# Fitting a nanobody to the ribonuclease P protein

How can a nanobody hold a surface where aromatic rings and small alanines lie among polar and charged side chains? It must cover the nonpolar parts without stranding groups that would otherwise bond to water. That is the problem at this site on the bacterial ribonuclease P protein component.

Target sequence: MGQNTEPATFPRDLRLTQAEQYQRVFAGSSRFGNRYITFLAKENQLEHPRLGMAIAKKSVKRAVDRNRIKRLVRESFRTNSTTLPSVDLVVMCRPLILELDNASVLQQIEQQWHYIRKKMGKAPHSEAS

Starting nanobody: QVQLVETGGGLVQPGGSLRLSCTASGFTDGESVDNWVRQAPGKGLEWLSSINDRSGSILYADSVKGRFTISRDNAKNTLYLQMNSLQPDDTAVYFCAKLVFSSSGEVTFYWGQGTQVTVSS

Folding the sequences together gives this model.
Amino acid sequence: MGQNTEPATFPRDLRLTQAEQYQRVFAGSSRFGNRYITFLAKENQLEHPRLGMAIAKKSVKRAVDRNRIKRLVRESFRTNSTTLPSVDLVVMCRPLILELDNASVLQQIEQQWHYIRKKMGKAPHSEAS
Amino acid sequence: QVQLVETGGGLVQPGGSLRLSCTASGFTDGESVDNWVRQAPGKGLEWLSSINDRSGSILYADSVKGRFTISRDNAKNTLYLQMNSLQPDDTAVYFCAKLVFSSSGEVTFYWGQGTQVTVSS
Repeated sequence: MGQNTEPATFPRDLRLTQAEQYQRVFAGSSRFGNRYITFLAKENQLEHPRLGMAIAKKSVKRAVDRNRIKRLVRESFRTNSTTLPSVDLVVMCRPLILELDNASVLQQIEQQWHYIRKKMGKAPHSEAS
Repeated sequence: QVQLVETGGGLVQPGGSLRLSCTASGFTDGESVDNWVRQAPGKGLEWLSSINDRSGSILYADSVKGRFTISRDNAKNTLYLQMNSLQPDDTAVYFCAKLVFSSSGEVTFYWGQGTQVTVSS
């Protein structure tokens, strides 16, 4: 019987954690967003998407607010990761996002998933497991 | 306490040059990726260049390759963008942006106030 699979291991595999990964996304990505939230997306050579967050302190001054936005993005990403294309994603946001309640923030995020799938996606359920 | 301050913008004629500076203060030591980004009137943000302070890796957008040079003076905590052969479509507000990677894996993003560059005859 193998080792326990820790939840942090699963989120780490789907996260951008290294500086060169962020640098690559900024250098040549497709941009999706609105006045609340921005996603940069760049095709990767993996069989899954990855998520990184670059929420600026000037945009969202309080740590509690940054953590709230990060949590909402992360949870929405987990729910959608199996249907998103194989892209590396970096998320940024504007101060206006703080005027939205959680449901509205999630709605804005889900809208961006739709556009990302449309522009960069292949039929995700047709992939071999 | 933590600050990024851009300077060096201004009005320049087509074909001219400017050097932008971004002075960082209040940052702790750690791996960082320093970036230059611009926003032209009526357009979205355009990433221009980055430098990784640990590896020295430098990248440029195709739109500025050969004309712009990013560099960093670690002793002065200052990031530079040398811009040559400027054209009217380089008119924009130019921002420096810094990603800081903590030992705990946290990524913190910092953004300057911007400096205006206007290229006009």

All structures and binding outcomes here are computational estimates, not measurements. Residues are numbered sequentially along each chain, without an antibody scheme. Each round makes its swaps in the incumbent, the best design so far, and is compared with it.

## Round 1: S50A/S57G

In the binder's CDR2, Ser50 rests against target Gln23 and hydrogen-bonds to it, while Ser57 makes a backbone hydrogen bond with the same glutamine. What does S50A/S57G do to affinity?

Prediction: It lowers it greatly, and no reliable bound structure emerges. Losing the Ser50 hydroxyl or loosening the loop with glycine could each be responsible.

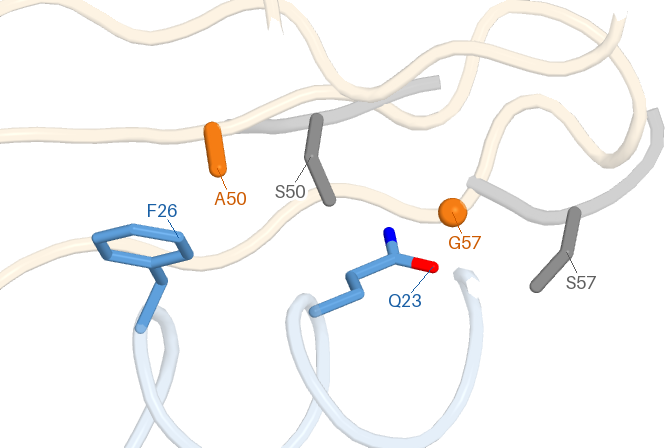
S50A/S57G beside target Gln23 and Phe26, with old side chains in gray, new ones in orange and target residues in blue. Here and below, any dashes link polar atoms that lie close in one sampled model; the text goes by what most predictions agree on, which may be fewer bonds.

## Round 2: S50Y

Suppose S50Y alone replaces the small serine bonded to target Gln23 with a tyrosine. What happens to binding?

Prediction: It probably weakens severely, and the nanobody's placement becomes uncertain. Tyrosine keeps a hydroxyl, but presumably holds it too far out to reproduce the serine's bond.

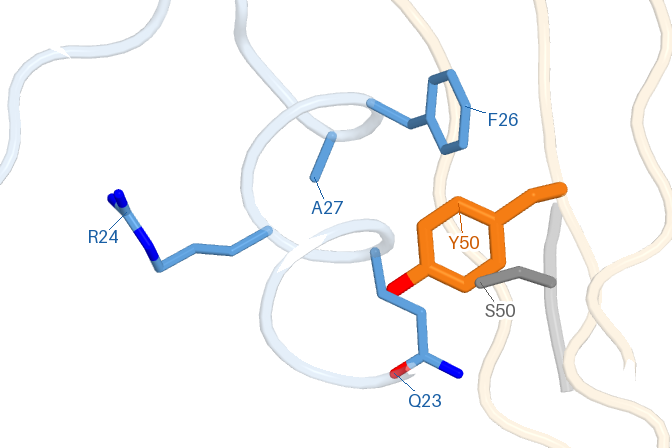
S50Y with target Gln23, Arg24, Phe26 and Ala27.

## Round 3: V107Y/F109S

In CDR3, Val107 lies against target Tyr22. Binder Phe109 covers target Ala54, Ala56 and Met92, and pairs its backbone with that of Lys57. Is V107Y/F109S a gain in affinity?

Prediction: No, affinity falls sharply, with no dependable complex to inspect. Tyrosine may crowd the valine's space, while serine may leave a nonpolar patch uncovered.

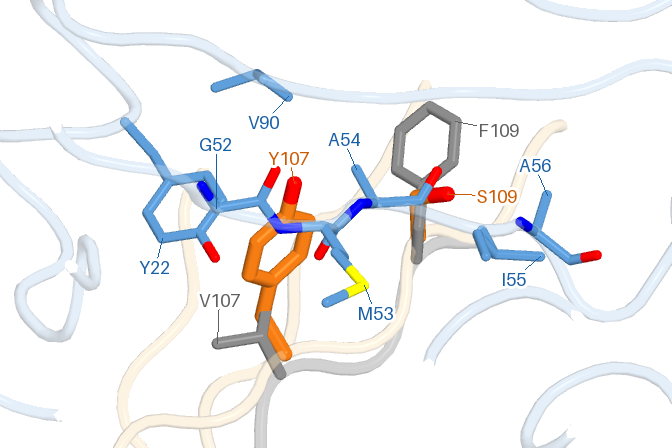
V107Y/F109S laid onto the earlier design's pose, with target residues including Tyr22, Ala54 and Ala56.

## Round 4: V107W

V107W puts a large indole in place of the valine touching target Tyr22. How does affinity respond?

Prediction: It drops steeply, and the bound arrangement is unresolved. This swap is damaging by itself, which suggests that position 107 lacks room for an aromatic ring.

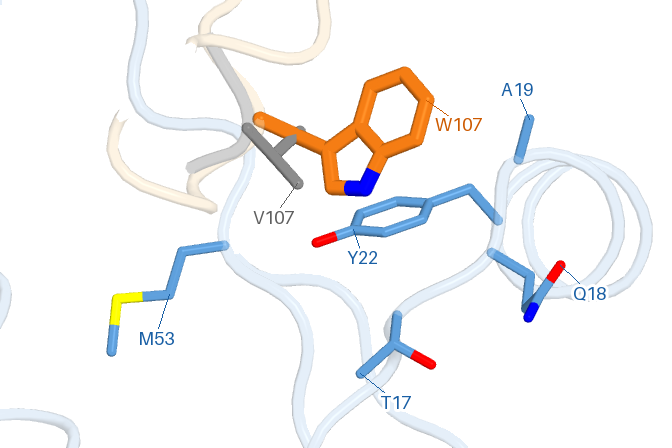
V107W near target Gln18, Ala19, Tyr22 and Met53.

## Round 5: F101V/F109G

Binder Phe101, in CDR3, lies across target Gln18, Ala19 and Tyr22, and binder Phe109 across Ala54, Ala56 and Met92. What would happen to binding with F101V/F109G?

Prediction: It would probably be far weaker, with no trustworthy docking. Removing both rings likely sacrifices much buried surface, though their shares cannot be separated.

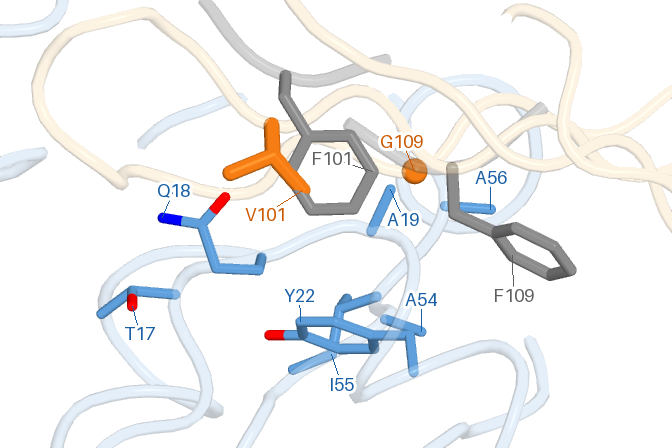
F101V/F109G with target Gln18, Ala19, Tyr22, Ala54 and Ala56.

## Round 6: N35V

Asn35 in CDR1 only grazes target Phe26. Does N35V, which makes it nonpolar, increase affinity?

Prediction: No, it reduces it. The valine does settle against Phe26, but binder Ser50 loses its close fit to target Gln23. The new contact may come at the cost of disturbing its neighbours.

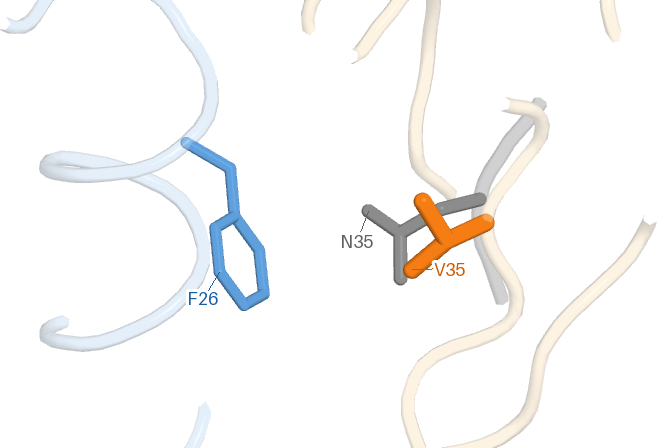
N35V beside target Phe26.

## Round 7: F101Y/T108Q

Binder Phe101 meets target Gln18, Ala19 and Tyr22, while Thr108, also in CDR3, leans on target Lys57. What does F101Y/T108Q do to affinity?

Prediction: It lowers it greatly, leaving no credible binding geometry. The added hydroxyl might be buried without a partner, but the longer glutamine could equally be at fault.

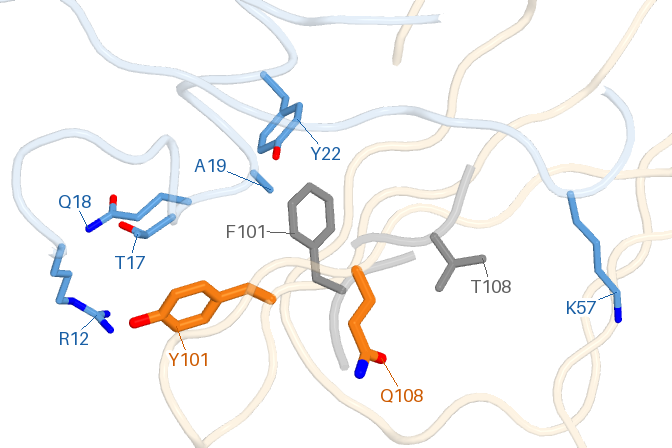
F101Y/T108Q with target Gln18, Ala19, Tyr22 and Lys57.

## Round 8: F109M

Suppose F109M exchanges the ring over target Ala54, Ala56 and Met92 for a flexible thioether chain. What happens to binding?

Prediction: It likely improves, and this variant replaces the starting design as incumbent. Met109 touches target Phe26, Ala54 and Ala56 and keeps the backbone bond to Lys57, although binder Ser55 loses its hydrogen bond to target Glu20. Methionine may follow this nonpolar surface better than a rigid ring does.

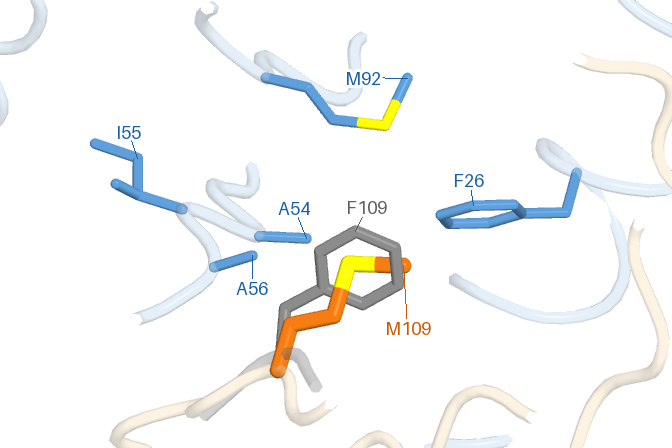
F109M among target Phe26, Ala54, Ile55, Ala56 and Met92.

## Round 9: S104G

Ser104 in CDR3 has no lasting contact with the target. Is S104G an affinity-raising swap?

Prediction: No, affinity is about the same, and the incumbent stays. Glycine finds no partner either, so this side chain probably matters little.

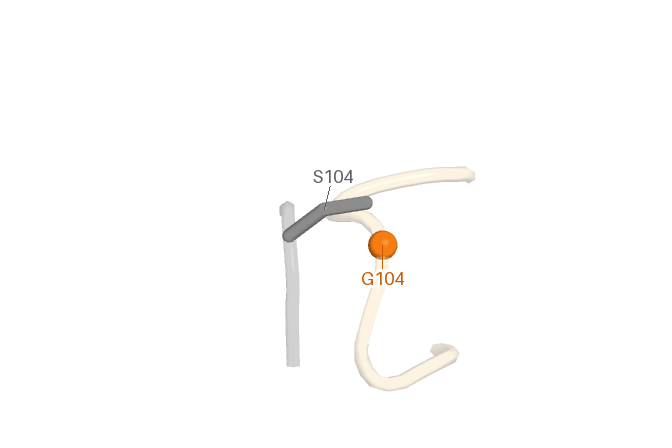
S104G, with no target residue near enough to draw.

## Round 10: N52I

Asn52 in CDR2 hydrogen-bonds to target Glu20. What effect does N52I have on affinity?

Prediction: It raises it, and the swap is carried forward. Ile52 lies along target Ala19, Glu20 and Gln23, and binder Ser57 gains a hydrogen bond to Gln23. Binder Glu31 is no longer close to the like-charged Glu20, though binder Val33 slips off Gln23. Covering the helix seems worth more than a polar bond for which water competes.

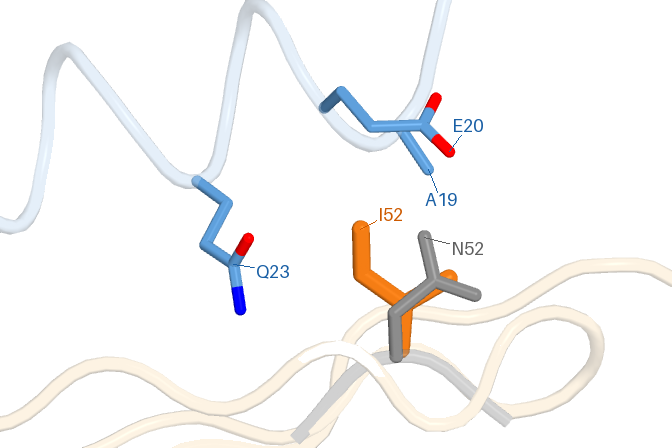
N52I beside target Ala19, Glu20 and Gln23.

## Round 11: D53S/S102D

Neither Asp53 in CDR2 nor Ser102 in CDR3 steadily touches the target. If D53S/S102D moves a negative charge from one loop to the other, what becomes of binding?

Prediction: It likely improves, and both swaps join the incumbent. The new residues also stay off the target, but binder Val33 regains target Gln23 and framework Trp111 meets target Lys58. The effect appears indirect, and the contacts do not reveal which swap matters.

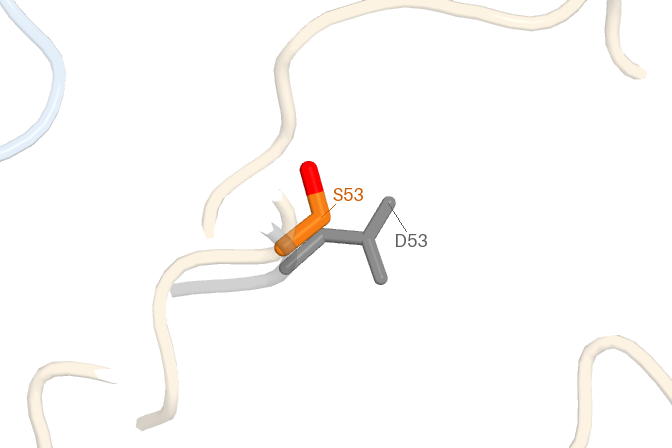
D53S, with no target residue within drawing range.

## Round 12: I51Q

Ile51 in CDR2 just brushes target Gln23. Does the polar swap I51Q bring a gain in affinity?

Prediction: No, affinity is essentially unchanged, and isoleucine stays. Glutamine makes the same marginal contact, apparently poorly placed to use its amide.

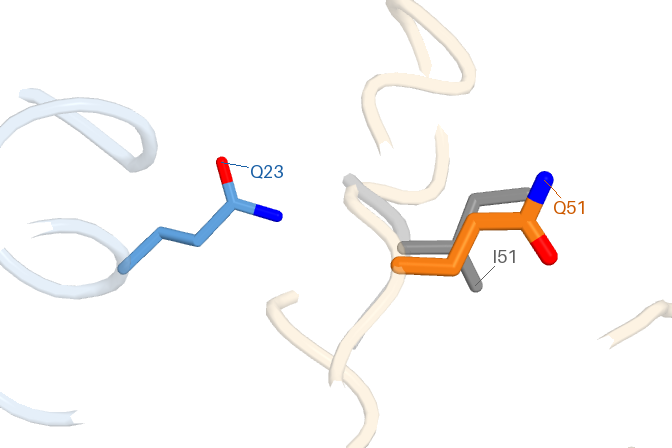
I51Q near target Gln23.

## Round 13: S103M

Ser103 in CDR3 has no regular partner on the target. What does S103M do to affinity?

Prediction: It leaves it much the same, and the swap is not kept. Even the longer methionine makes no persistent contact, so it probably has nothing to bury itself against.

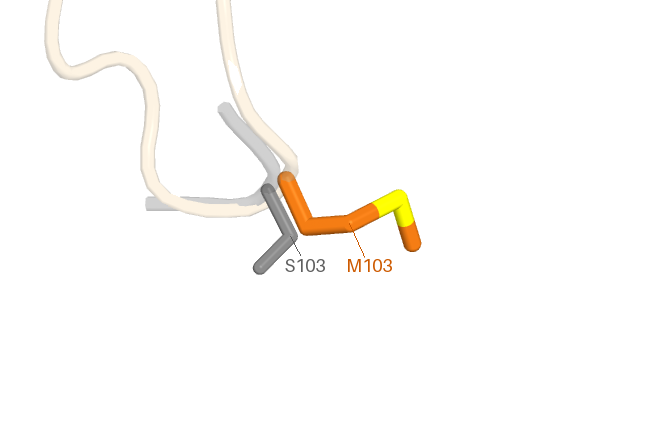
S103M, with no target residue close enough to appear.

## Round 14: I52N/S57T

Binder Ile52 covers target Ala19, Glu20 and Gln23, and binder Ser57 bonds to Gln23 through both backbone and side-chain groups. Suppose I52N/S57T is introduced: how does binding fare?

Prediction: It probably weakens. Asn52 only skims the helix, Thr57 keeps just the backbone bond, and binder Met109 loses a backbone bond that the incumbent makes with target Ile55. Added contacts from binder Leu45 to target Arg31 and binder Thr108 to target Lys57 do not compensate. Losing the isoleucine likely hurts, given round 10, and threonine may contribute.

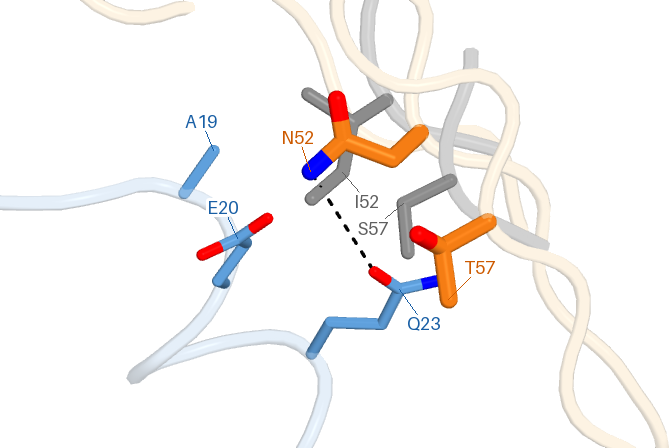
I52N/S57T with target Ala19, Glu20 and Gln23.

## Round 15: I58Q

Ile58 in CDR2 sits at the fringe of target Gln23. Is I58Q a gain-of-affinity swap?

Prediction: No, affinity hardly moves, and the incumbent stands. The new glutamine stays equally peripheral, suggesting that this side chain does little at the interface.

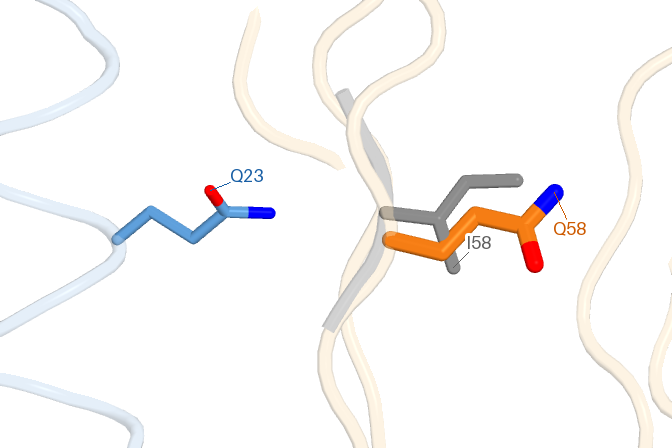
I58Q near target Gln23.

## Round 16: I58M/L99H

Binder Ile58 scarcely reaches target Gln23, whereas Leu99 in CDR3 nestles against target Tyr22 and Phe26. What does I58M/L99H do to affinity?

Prediction: It lowers it greatly. Met58 remains marginal, His99 keeps Phe26 but loses Tyr22, and the backbone bond between binder Met109 and target Ile55 disappears. A polar histidine against these rings is the likelier cause, although neither swap is tried alone.

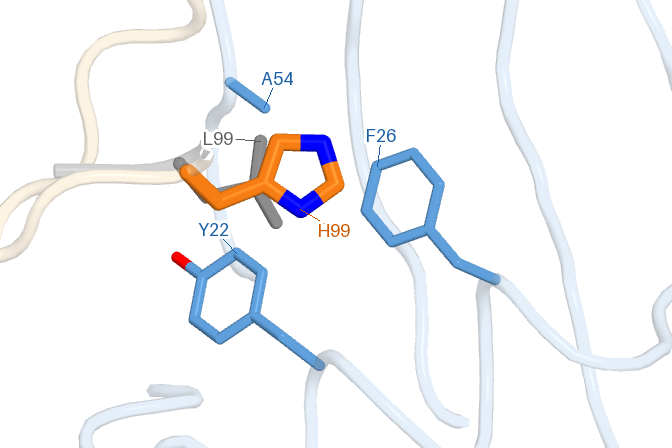
L99H with target Tyr22, Phe26 and Ala54.

## Round 17: E31W

Glu31 in CDR1 rests on target Ala19. What would happen to binding if E31W put a tryptophan there?

Prediction: It would probably weaken a great deal. Trp31 holds no steady contact with the target. One lost contact hardly explains so large a drop; removing a negative charge near a basic protein, or reshaping the loop, may also count.

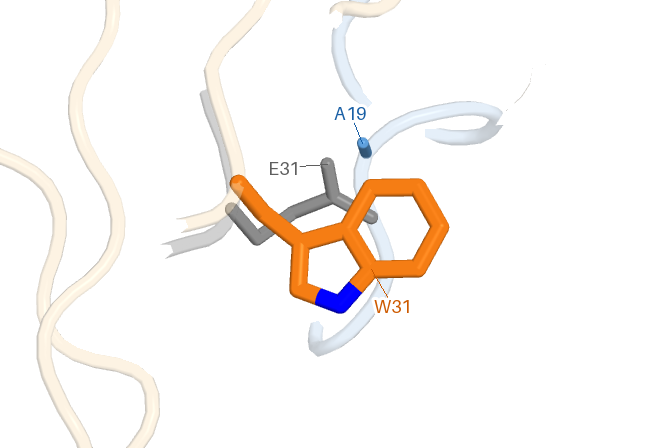
E31W near target Ala19.

## Round 18: S50W

Binder Ser50 now makes both backbone and side-chain hydrogen bonds with target Gln23. Does S50W increase affinity?

Prediction: No, it reduces it. Trp50 keeps the backbone bond and spreads over target Gln23, Phe26 and Ala27, but the side-chain bond is gone. Binder Val33 loses Gln23, and framework Trp47 trades target Ala27 for Met92. As with the other swaps at 50, the missing serine hydroxyl is a plausible cause, here perhaps compounded by displaced neighbours.

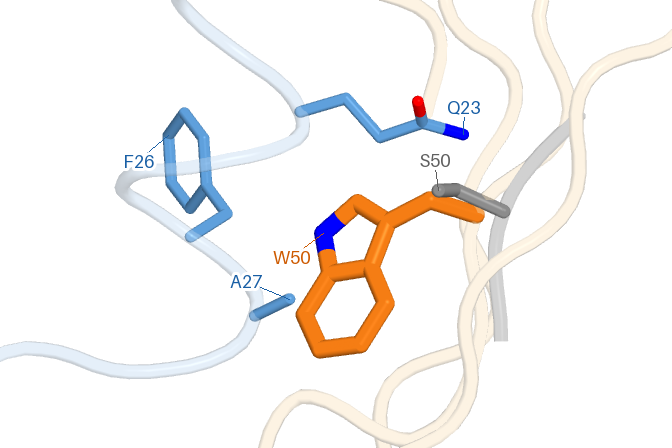
S50W beside target Gln23, Phe26 and Ala27.

## Which design ranks highest?

The best design carries N52I/D53S/S102D/F109M. It is predicted to bind far better than the start, and its interface is modelled with confidence.

Final sequence: QVQLVETGGGLVQPGGSLRLSCTASGFTDGESVDNWVRQAPGKGLEWLSSIISRSGSILYADSVKGRFTISRDNAKNTLYLQMNSLQPDDTAVYFCAKLVFDSSGEVTMYWGQGTQVTVSS

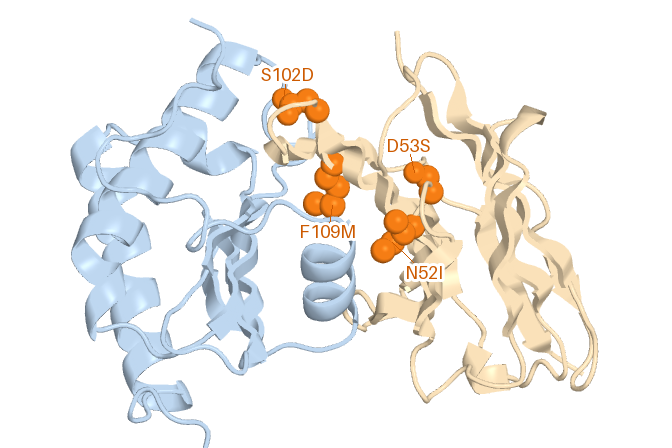
The whole final complex, with the target pale blue, the binder pale orange and side chains that differ from the start as orange spheres.

## What does this target want from a binder?

Along the target helix from Ala19 to Ala27, the predictions favor nonpolar cover around precisely placed hydrogen bonds. Small serines at binder positions 50 and 57 bond to target Gln23, while binder Val33, Ile52 and Leu59 surround it. Target Tyr22 and Phe26 are met by the binder's aromatic Trp47 and Phe101 and aliphatic Leu99 and Val107.

At the target loop from Ala54 to Lys58, they favor a flexible, nonpolar methionine at binder position 109, its backbone paired with target Ile55 and Lys57. Binder Tyr110 and Trp111 lie against the loop's lysines. Binder Glu106 forms salt bridges with target Lys70 and Arg74, though no round tests these three residues.

The predictions disfavor bulky rings at binder positions 31, 50 and 107, valine at 35 and, less certainly because the swaps are paired, histidine at 99 or small residues at 101 and 109. Single swaps at 51, 58, 103 and 104 make little computed difference. Added contact is not enough in itself: the favored designs fit the nonpolar surface while preserving the bonds and close packing around target Gln23.